# Editing a nanobody against a bacterial plasmid stabilization protein

The target is a bacterial plasmid stabilization protein: MRLTFHPSVRKDLRGILGYYDERSDSAGDRFYAAFDDARQKIKMAPTQFHLLDDFRRRCDLAKFPYHLVFEIAQDEVFITVLRHNKRHPGLGLRRKRR

The starting nanobody, numbered sequentially along its chain: QVQLQESGGGLEQPGGSLRLSCATSGVILSGYTMGWYRQAPGKQRELVATFRPGGRTNYADFVEGRFTISRDNAKNTVYLQMNGLRPEDTAVYYCHAADTLDDDPYPPEYWGQGTQVTVSS

Here is the predicted structure of the unmutated complex.
Amino acid sequence: MRLTFHPSVRKDLRGILGYYDERSDSAGDRFYAAFDDARQKIKMAPTQFHLLDDFRRRCDLAKFPYHLVFEIAQDEVFITVLRHNKRHPGLGLRRKRR
Amino acid sequence: QVQLQESGGGLEQPGGSLRLSCATSGVILSGYTMGWYRQAPGKQRELVATFRPGGRTNYADFVEGRFTISRDNAKNTVYLQMNGLRPEDTAVYYCHAADTLDDDPYPPEYWGQGTQVTVSS
């Protein structure tokens, strides 16, 4: 199944990687590995994740306090949010596929 | 926006060493696949080395352990340490960045202007 990201997710990923890179030599790489693991789980079985509402689903990153929010349409996965687990859950609700 | 600028090329003797640098801006390096390519006169551009998100590196077979790609994320700089230089290493060396986040077979990619490496015969 094809998987794409909202531009804001790309920006947020960059910011989070920069944050962890400043913490230790390898923390950014470990975050990226957790992000990539979550991406692969979503791609393999996207319907196994709990619905937040009529169409959005959530996948938590292992060992980091972040999660992805995504939608499924026509055999494609669109990731709309990458956020810290304590951020407001309405963030990115109005994001659209371009 | 992503910008890449190579430096550190020059003239060297066989068996010598050079360290290429790629200064980047508009990018957090750990989020891109970074690479070095080279192009000799009359030849196609070819991959030399890559540094993937997550820290994995890959080298072309012709490198034979002589070159090492590395990065310094805090300085936004990628390096190619070139040891044991040979005349066939003579080429323009290009820094490359690819945004490999999506499942796009043709991801957005960016190139520097290149730096000349010349190894005397």
């Amino acid at each position: 199944m094809r998987l794409t990201f909202h531009p804001s997710v790309r920006k947020d990923l960059r910011g989070i990687l920069g944050y962890y890179d400043e913490r230790s030599d390898s923390a950014g790489d470990r975050f990226y590995a957790a992000f990539d693991d979550a991406r692969q789980k979503i791609k393999m079985a996207p319907t196994q994740f709990h619905l937040l509402d009529d169409f959005r689903r959530r996948c938590d990153l292992a060992k980091f306090p972040y999660h992805l929010v995504f939608e499924i349409a026509q055999d494609e996965v669109f990731i709309t949010v990458l956020r810290h687990n304590k951020r407001h859950p309405g963030l990115g609700l109005r994001r659209k596929r371009r | 926006q992503v910008q890449l600028q190579e430096s550190g090329g020059g003239l060297e003797q066989p068996g010598g060493s050079l360290r290429l640098s790629c200064a980047t801006s508009g990018v957090i390096l750990s989020g891109y696949t970074m690479g070095w390519y080279r192009q000799a006169p009359g030849k196609q551009r070819e991959l030399v080395a890559t540094f993937r998100p997550g820290g994995r590196t890959n080298y072309a077979d012709f490198v034979e352990g002589r070159f090492t790609i590395s990065r310094d994320n805090a300085k936004n700089t990628v390096y190619l340490q070139m040891n044991g230089l040979r005349p066939e290493d003579t080429a323009v060396y290009y820094c490359h960045a690819a945004d490999t986040l999506d499942d796009d077979p043709y991801p957005p990619e960016y190139w520097g202007q290149g730096t000349q490496v010349t190894v005397s015969s």

Every structure and outcome here comes from a model's predictions rather than from experiments.

## Step 1: D99Y

D99Y, in the binder's CDR3, is predicted to impair binding. In the template (the best design so far), D99 forms a salt bridge with target R10. The variant cannot be placed reliably, plausibly because tyrosine removes that charge pairing and adds bulk.

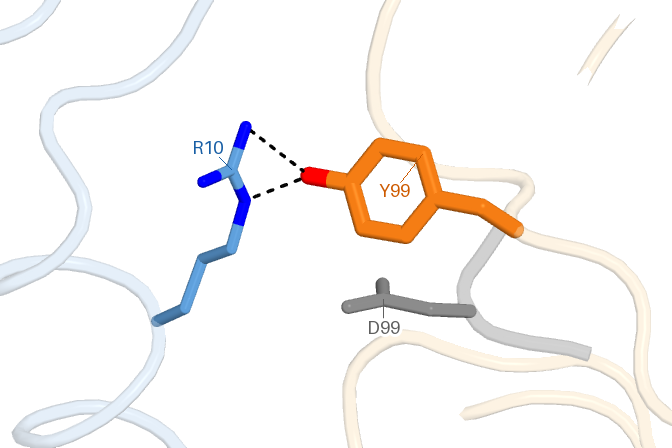
D99Y beside target R10, with the old side chain in gray, the new one in orange and the target's residues in blue. Here and below, any dashes link polar atoms that lie close in one sampled model; the discussion ignores those that don't recur across predictions.

## Step 2: I28M and D102S

With I28M in CDR1 and D102S in CDR3, the nanobody is predicted to bind worse. I28 rests against target R14 and L17, while D102 makes another salt bridge to target R10. The variant's position is uncertain, and either the more flexible methionine or the missing charge could be responsible.

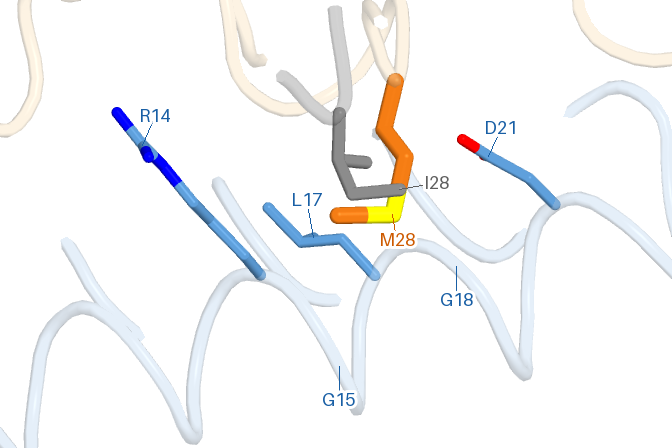
I28M with target R14, L17, G18 and D21.

## Step 3: P53V and D99S

Combining P53V in CDR2 with D99S is predicted to be damaging. The template's proline lies against target Y32, and serine cannot reproduce D99's salt bridge to target R10. No dependable complex emerges. A second loss without D99 suggests that its charge matters, though P53V may share the blame.

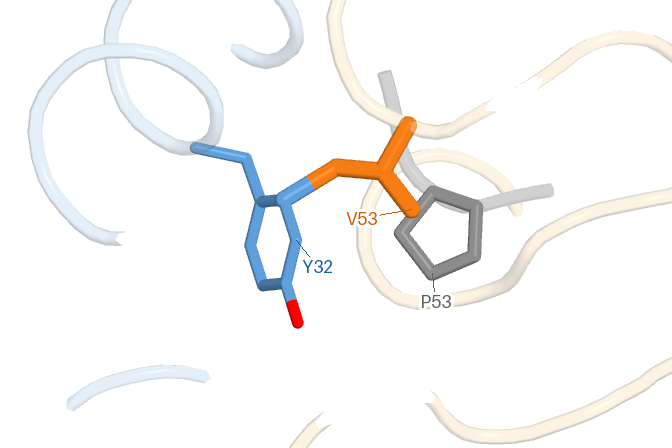
P53V beside target Y32.

## Step 4: I28N

I28N is inferior by the score. Isoleucine offers a nonpolar surface to target R14 and L17, which the polar asparagine probably covers poorly. The model finds no convincing arrangement, and the starting design remains the template.

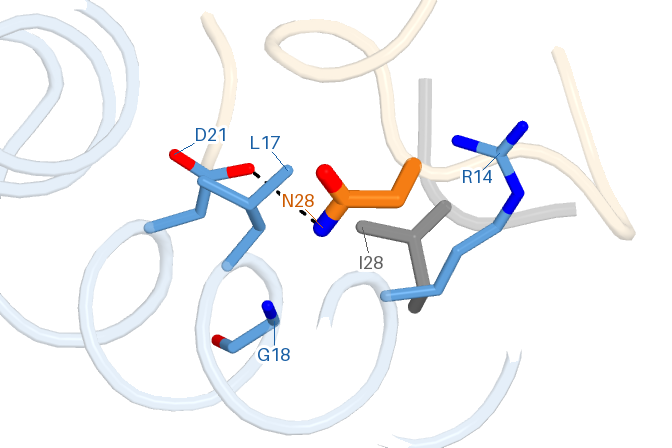
I28N with target R14, L17, G18 and D21.

## Step 5: M34I and Y106I

Together, M34I in CDR1 and Y106I in CDR3 are predicted to improve binding, and both carry forward. Neither position touches the target consistently, before or after. Elsewhere, binder S30 settles against target G28, while binder L101 loses contact with target F5, R10 and F35. These contacts do not explain the gain, which might come indirectly from loop shape.

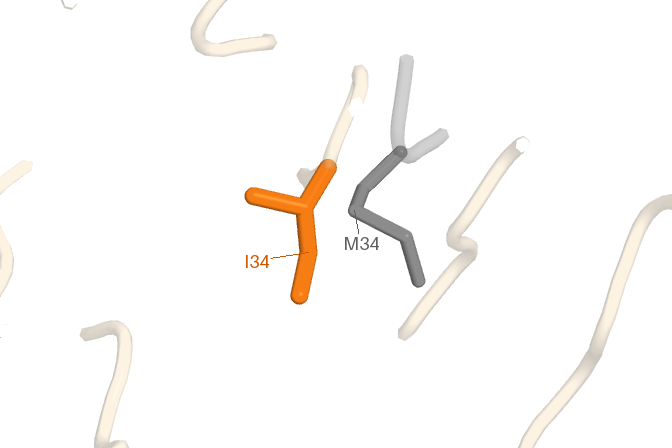
M34I, with no target residue near enough to draw.

## Step 6: I28W and Y32W

The CDR1 edits I28W and Y32W are predicted to be tolerated, with little net change. W28 keeps target R14 and L17 and also reaches L13. Binder Y32 only grazes target R14, and its replacement has no lasting contact.

Binder L101 regains the partners it lost, but D99 gives up a salt bridge it has with target R14 in the template, and S30 and N73 lose some packing. Gains and losses may cancel. The template stays.

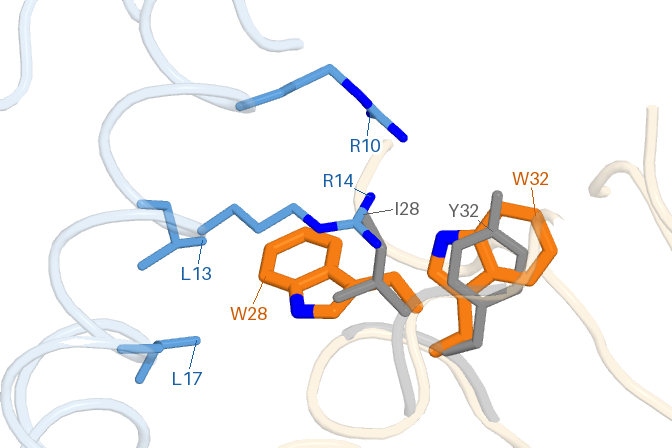
I28W and Y32W with target R10, L13, R14 and L17, the old binder overlaid on the new pose.

## Step 7: G55H

The CDR2 edit G55H is predicted to weaken binding. G55 just brushes target D29, and with histidine there the model cannot settle on a complex. The loop may depend on glycine's small size or backbone freedom.

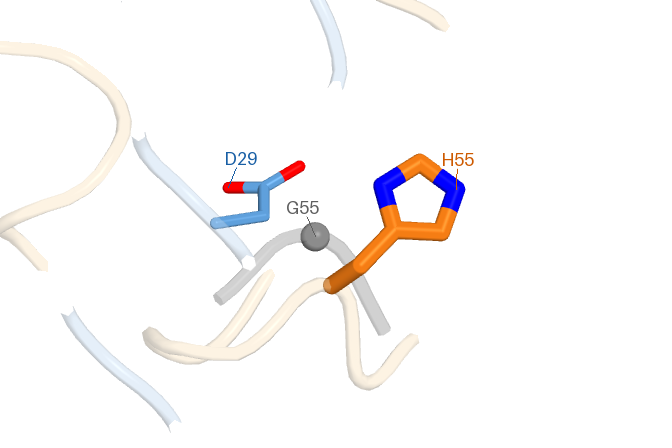
G55H beside target D29.

## Step 8: G54D

G54D, also in CDR2, is predicted to bind worse. G54 sits at the fringe of target D29 and Y32. The variant has no trustworthy placement, but repulsion between the new aspartate and target D29 is a reasonable guess.

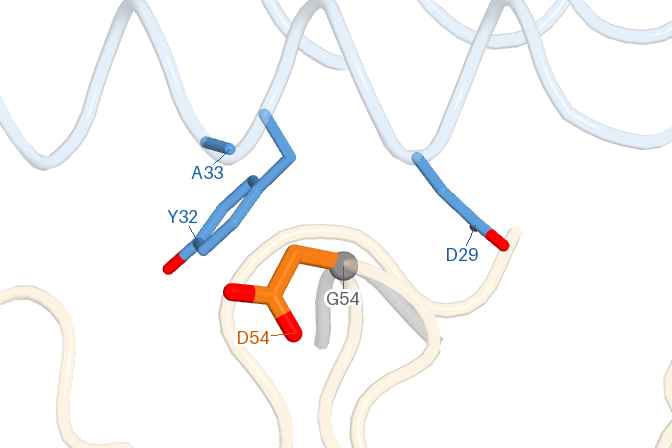
G54D with target D29, Y32 and A33.

## Step 9: D103W

D103W in CDR3 is predicted to be advantageous and joins the template. The aspartate's salt bridge with target K43 gives way to a tryptophan nestled against target F5, R10, L13 and F35. Covering this largely hydrophobic patch with a broad ring is apparently worth more than the charge pair.

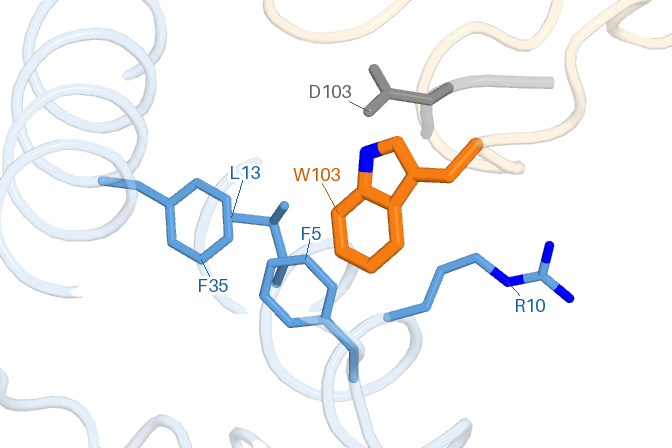
D103W with target F5, R10, L13 and F35, the old binder overlaid on the new pose.

## Step 10: Y32L

The binder edit Y32L is predicted to bind far worse. In this template the tyrosine hydrogen-bonds to target R14, whereas leucine makes no consistent contact. Binder I28 and L101 gain some packing, but L29, S30 and N73 lose contacts with target D21, D29 and D25, respectively.

Tryptophan also lacked a contact here in step 6, yet that pair of edits was tolerated. The wider disruption may therefore matter more than the missing bond alone.

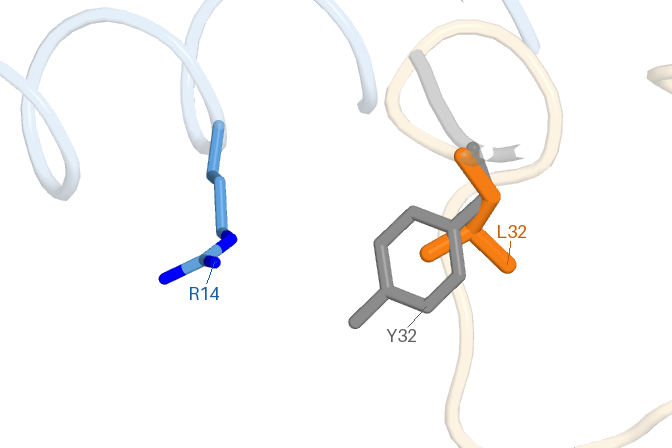
Binder Y32L beside target R14.

## Step 11: G54P

G54P leaves predicted binding about the same and is not kept. Where glycine makes only glancing contact, proline lies against target D29, Y32 and A33, while binder S30 loses its packing with D29. Position 54 seems to have room for a side chain, which supports charge as the problem with G54D.

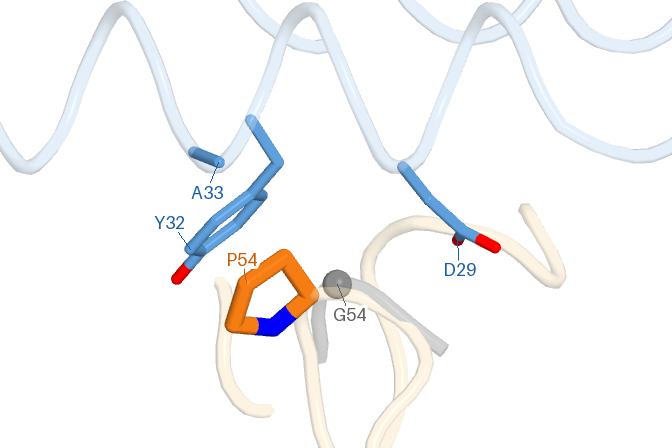
G54P with target D29, Y32 and A33.

## Step 12: Y32D and L101F

Y32D in CDR1 with L101F in CDR3 is superior by the score, and the pair enters the template. Binder D32 turns the hydrogen bond to target R14 into a salt bridge. L101 contacts target L13, R14, L17 and Y32, whereas F101 sits against F5, R10, L13 and F35.

In exchange, binder W103 releases target F35, and D102 loses its bridge to target R10. An acid facing arginine and a ring among hydrophobic residues both make chemical sense, but neither edit can be credited alone.

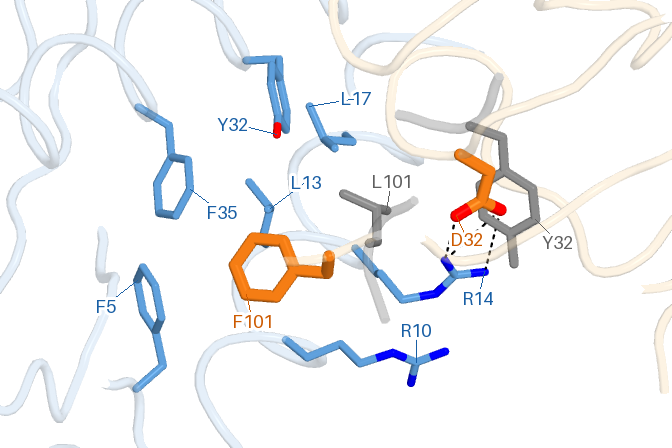
L101F and Y32D with target F5, R10, L13, R14, L17, Y32 and F35.

## Step 13: G55H and W103S

Pairing G55H with W103S is predicted to impair binding severely. H55 gains packing against target D29, but serine abandons tryptophan's contacts with target F5, V9 and R10. Binder L29 and N73 also lose backbone hydrogen bonds to target D21 and D25. Both edits are suspect, since G55H hurt alone and tryptophan helped alone.

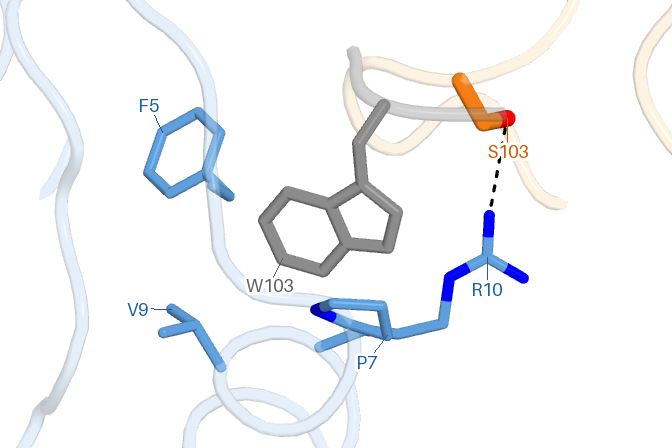
W103S with target F5, P7, V9 and R10.

## Step 14: S30Q and D99R

S30Q in CDR1 with D99R is far inferior by the score. Q30 keeps a hydrogen bond to target D21 but loses serine's backbone bond to it, and shifts from target G28 and D29 to L17 and Y32. R99 replaces salt bridges to target R10 and R14 with a positive charge next to R10.

The surroundings rearrange too, with binder D32 switching from target R14 to R10. Charge reversal is a likely contributor, although glutamine's effect cannot be separated.

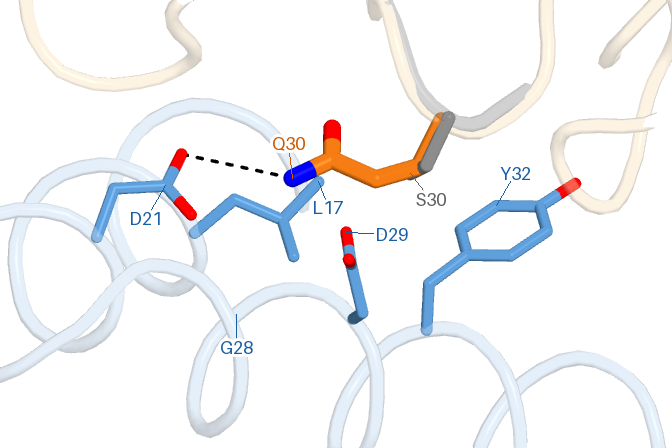
S30Q with target L17, D21, G28, D29 and Y32, the old binder overlaid on the new pose.

## Step 15: I28L and G54V

I28L and G54V together are predicted to be neutral, so the template stands. Leucine keeps isoleucine's partners, target R14 and L17, and valine meets target A33 where glycine skims D29 and Y32. Binder P107 gains contact with target R10, while L29 and N73 lose bonds to target D21. Both edited sites appear to accept these nonpolar side chains.

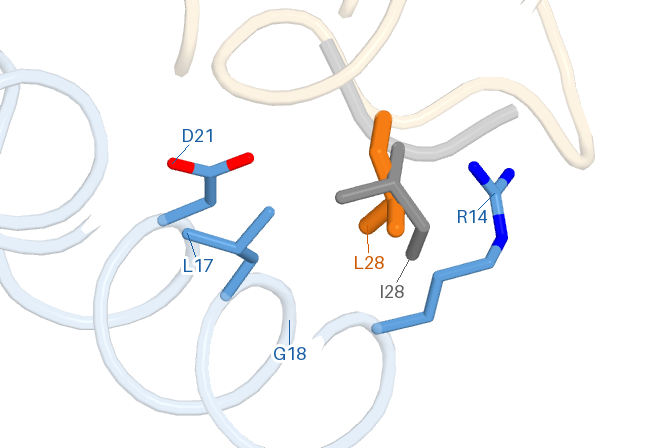
I28L with target R14, L17, G18 and D21.

## Step 16: S30A and G31N

The CDR1 edits S30A and G31N are predicted to be highly damaging, and the complex becomes uncertain. Alanine lacks the hydroxyl that S30 offers target D21, and asparagine adds bulk where G31 lightly meets target L17. Either could unseat the loop.

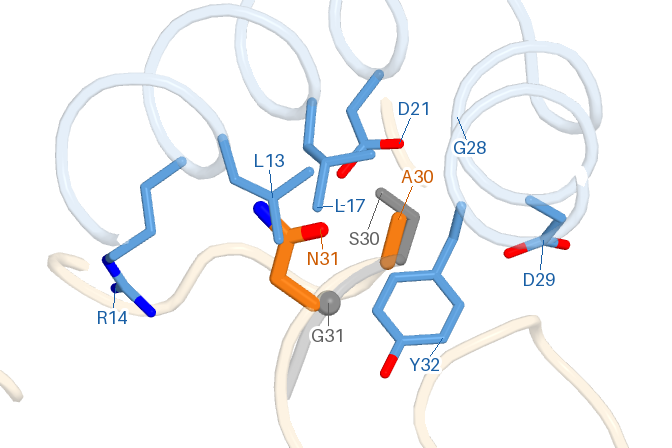
S30A and G31N with target L13, R14, L17, D21, G28, D29 and Y32, the variant overlaid on the earlier design's pose.

## The best design

The template from step 12 is the best overall, carrying Y32D, M34I, L101F, D103W and Y106I. It is predicted to bind far better than the start, with a confidently modelled interface.

Its sequence is: QVQLQESGGGLEQPGGSLRLSCATSGVILSGDTIGWYRQAPGKQRELVATFRPGGRTNYADFVEGRFTISRDNAKNTVYLQMNGLRPEDTAVYYCHAADTFDWDPIPPEYWGQGTQVTVSS

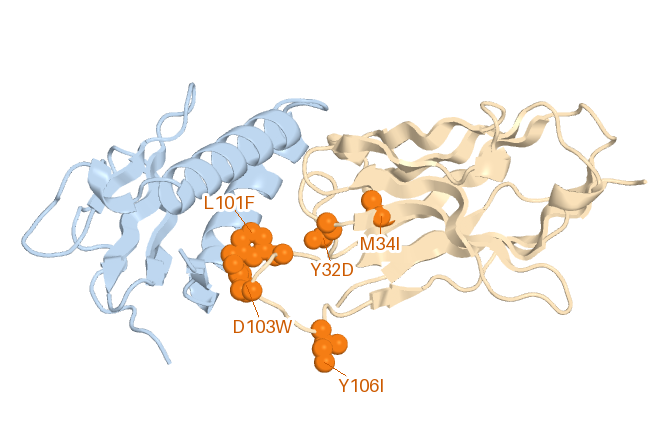
The whole final complex, with the target in pale blue, the binder in pale orange and the side chains that differ from the start as orange spheres.

## What this target wants

The predictions favor aromatic side chains at binder positions 101 and 103, covering target F5, V9, R10, L13 and F35. They also favor acids facing the target's arginines, with D99 bridging R10 and R14 and D32 bridging R14. Position 28 suits a hydrophobic residue against target R14 and L17.

Binder L29, S30 and N73 hydrogen-bond to target D21, P53 rests against target Y32, and framework R71 pairs with target D29. Of these, only S30 and P53 are edited, always alongside another position, so their individual worth is uncertain.

The predictions argue against replacing D99, shrinking W103, or installing asparagine at 28, leucine at 32, aspartate at 54 or histidine at 55. S30 and G31 are safest left alone, while position 54 tolerates small nonpolar residues with no clear gain.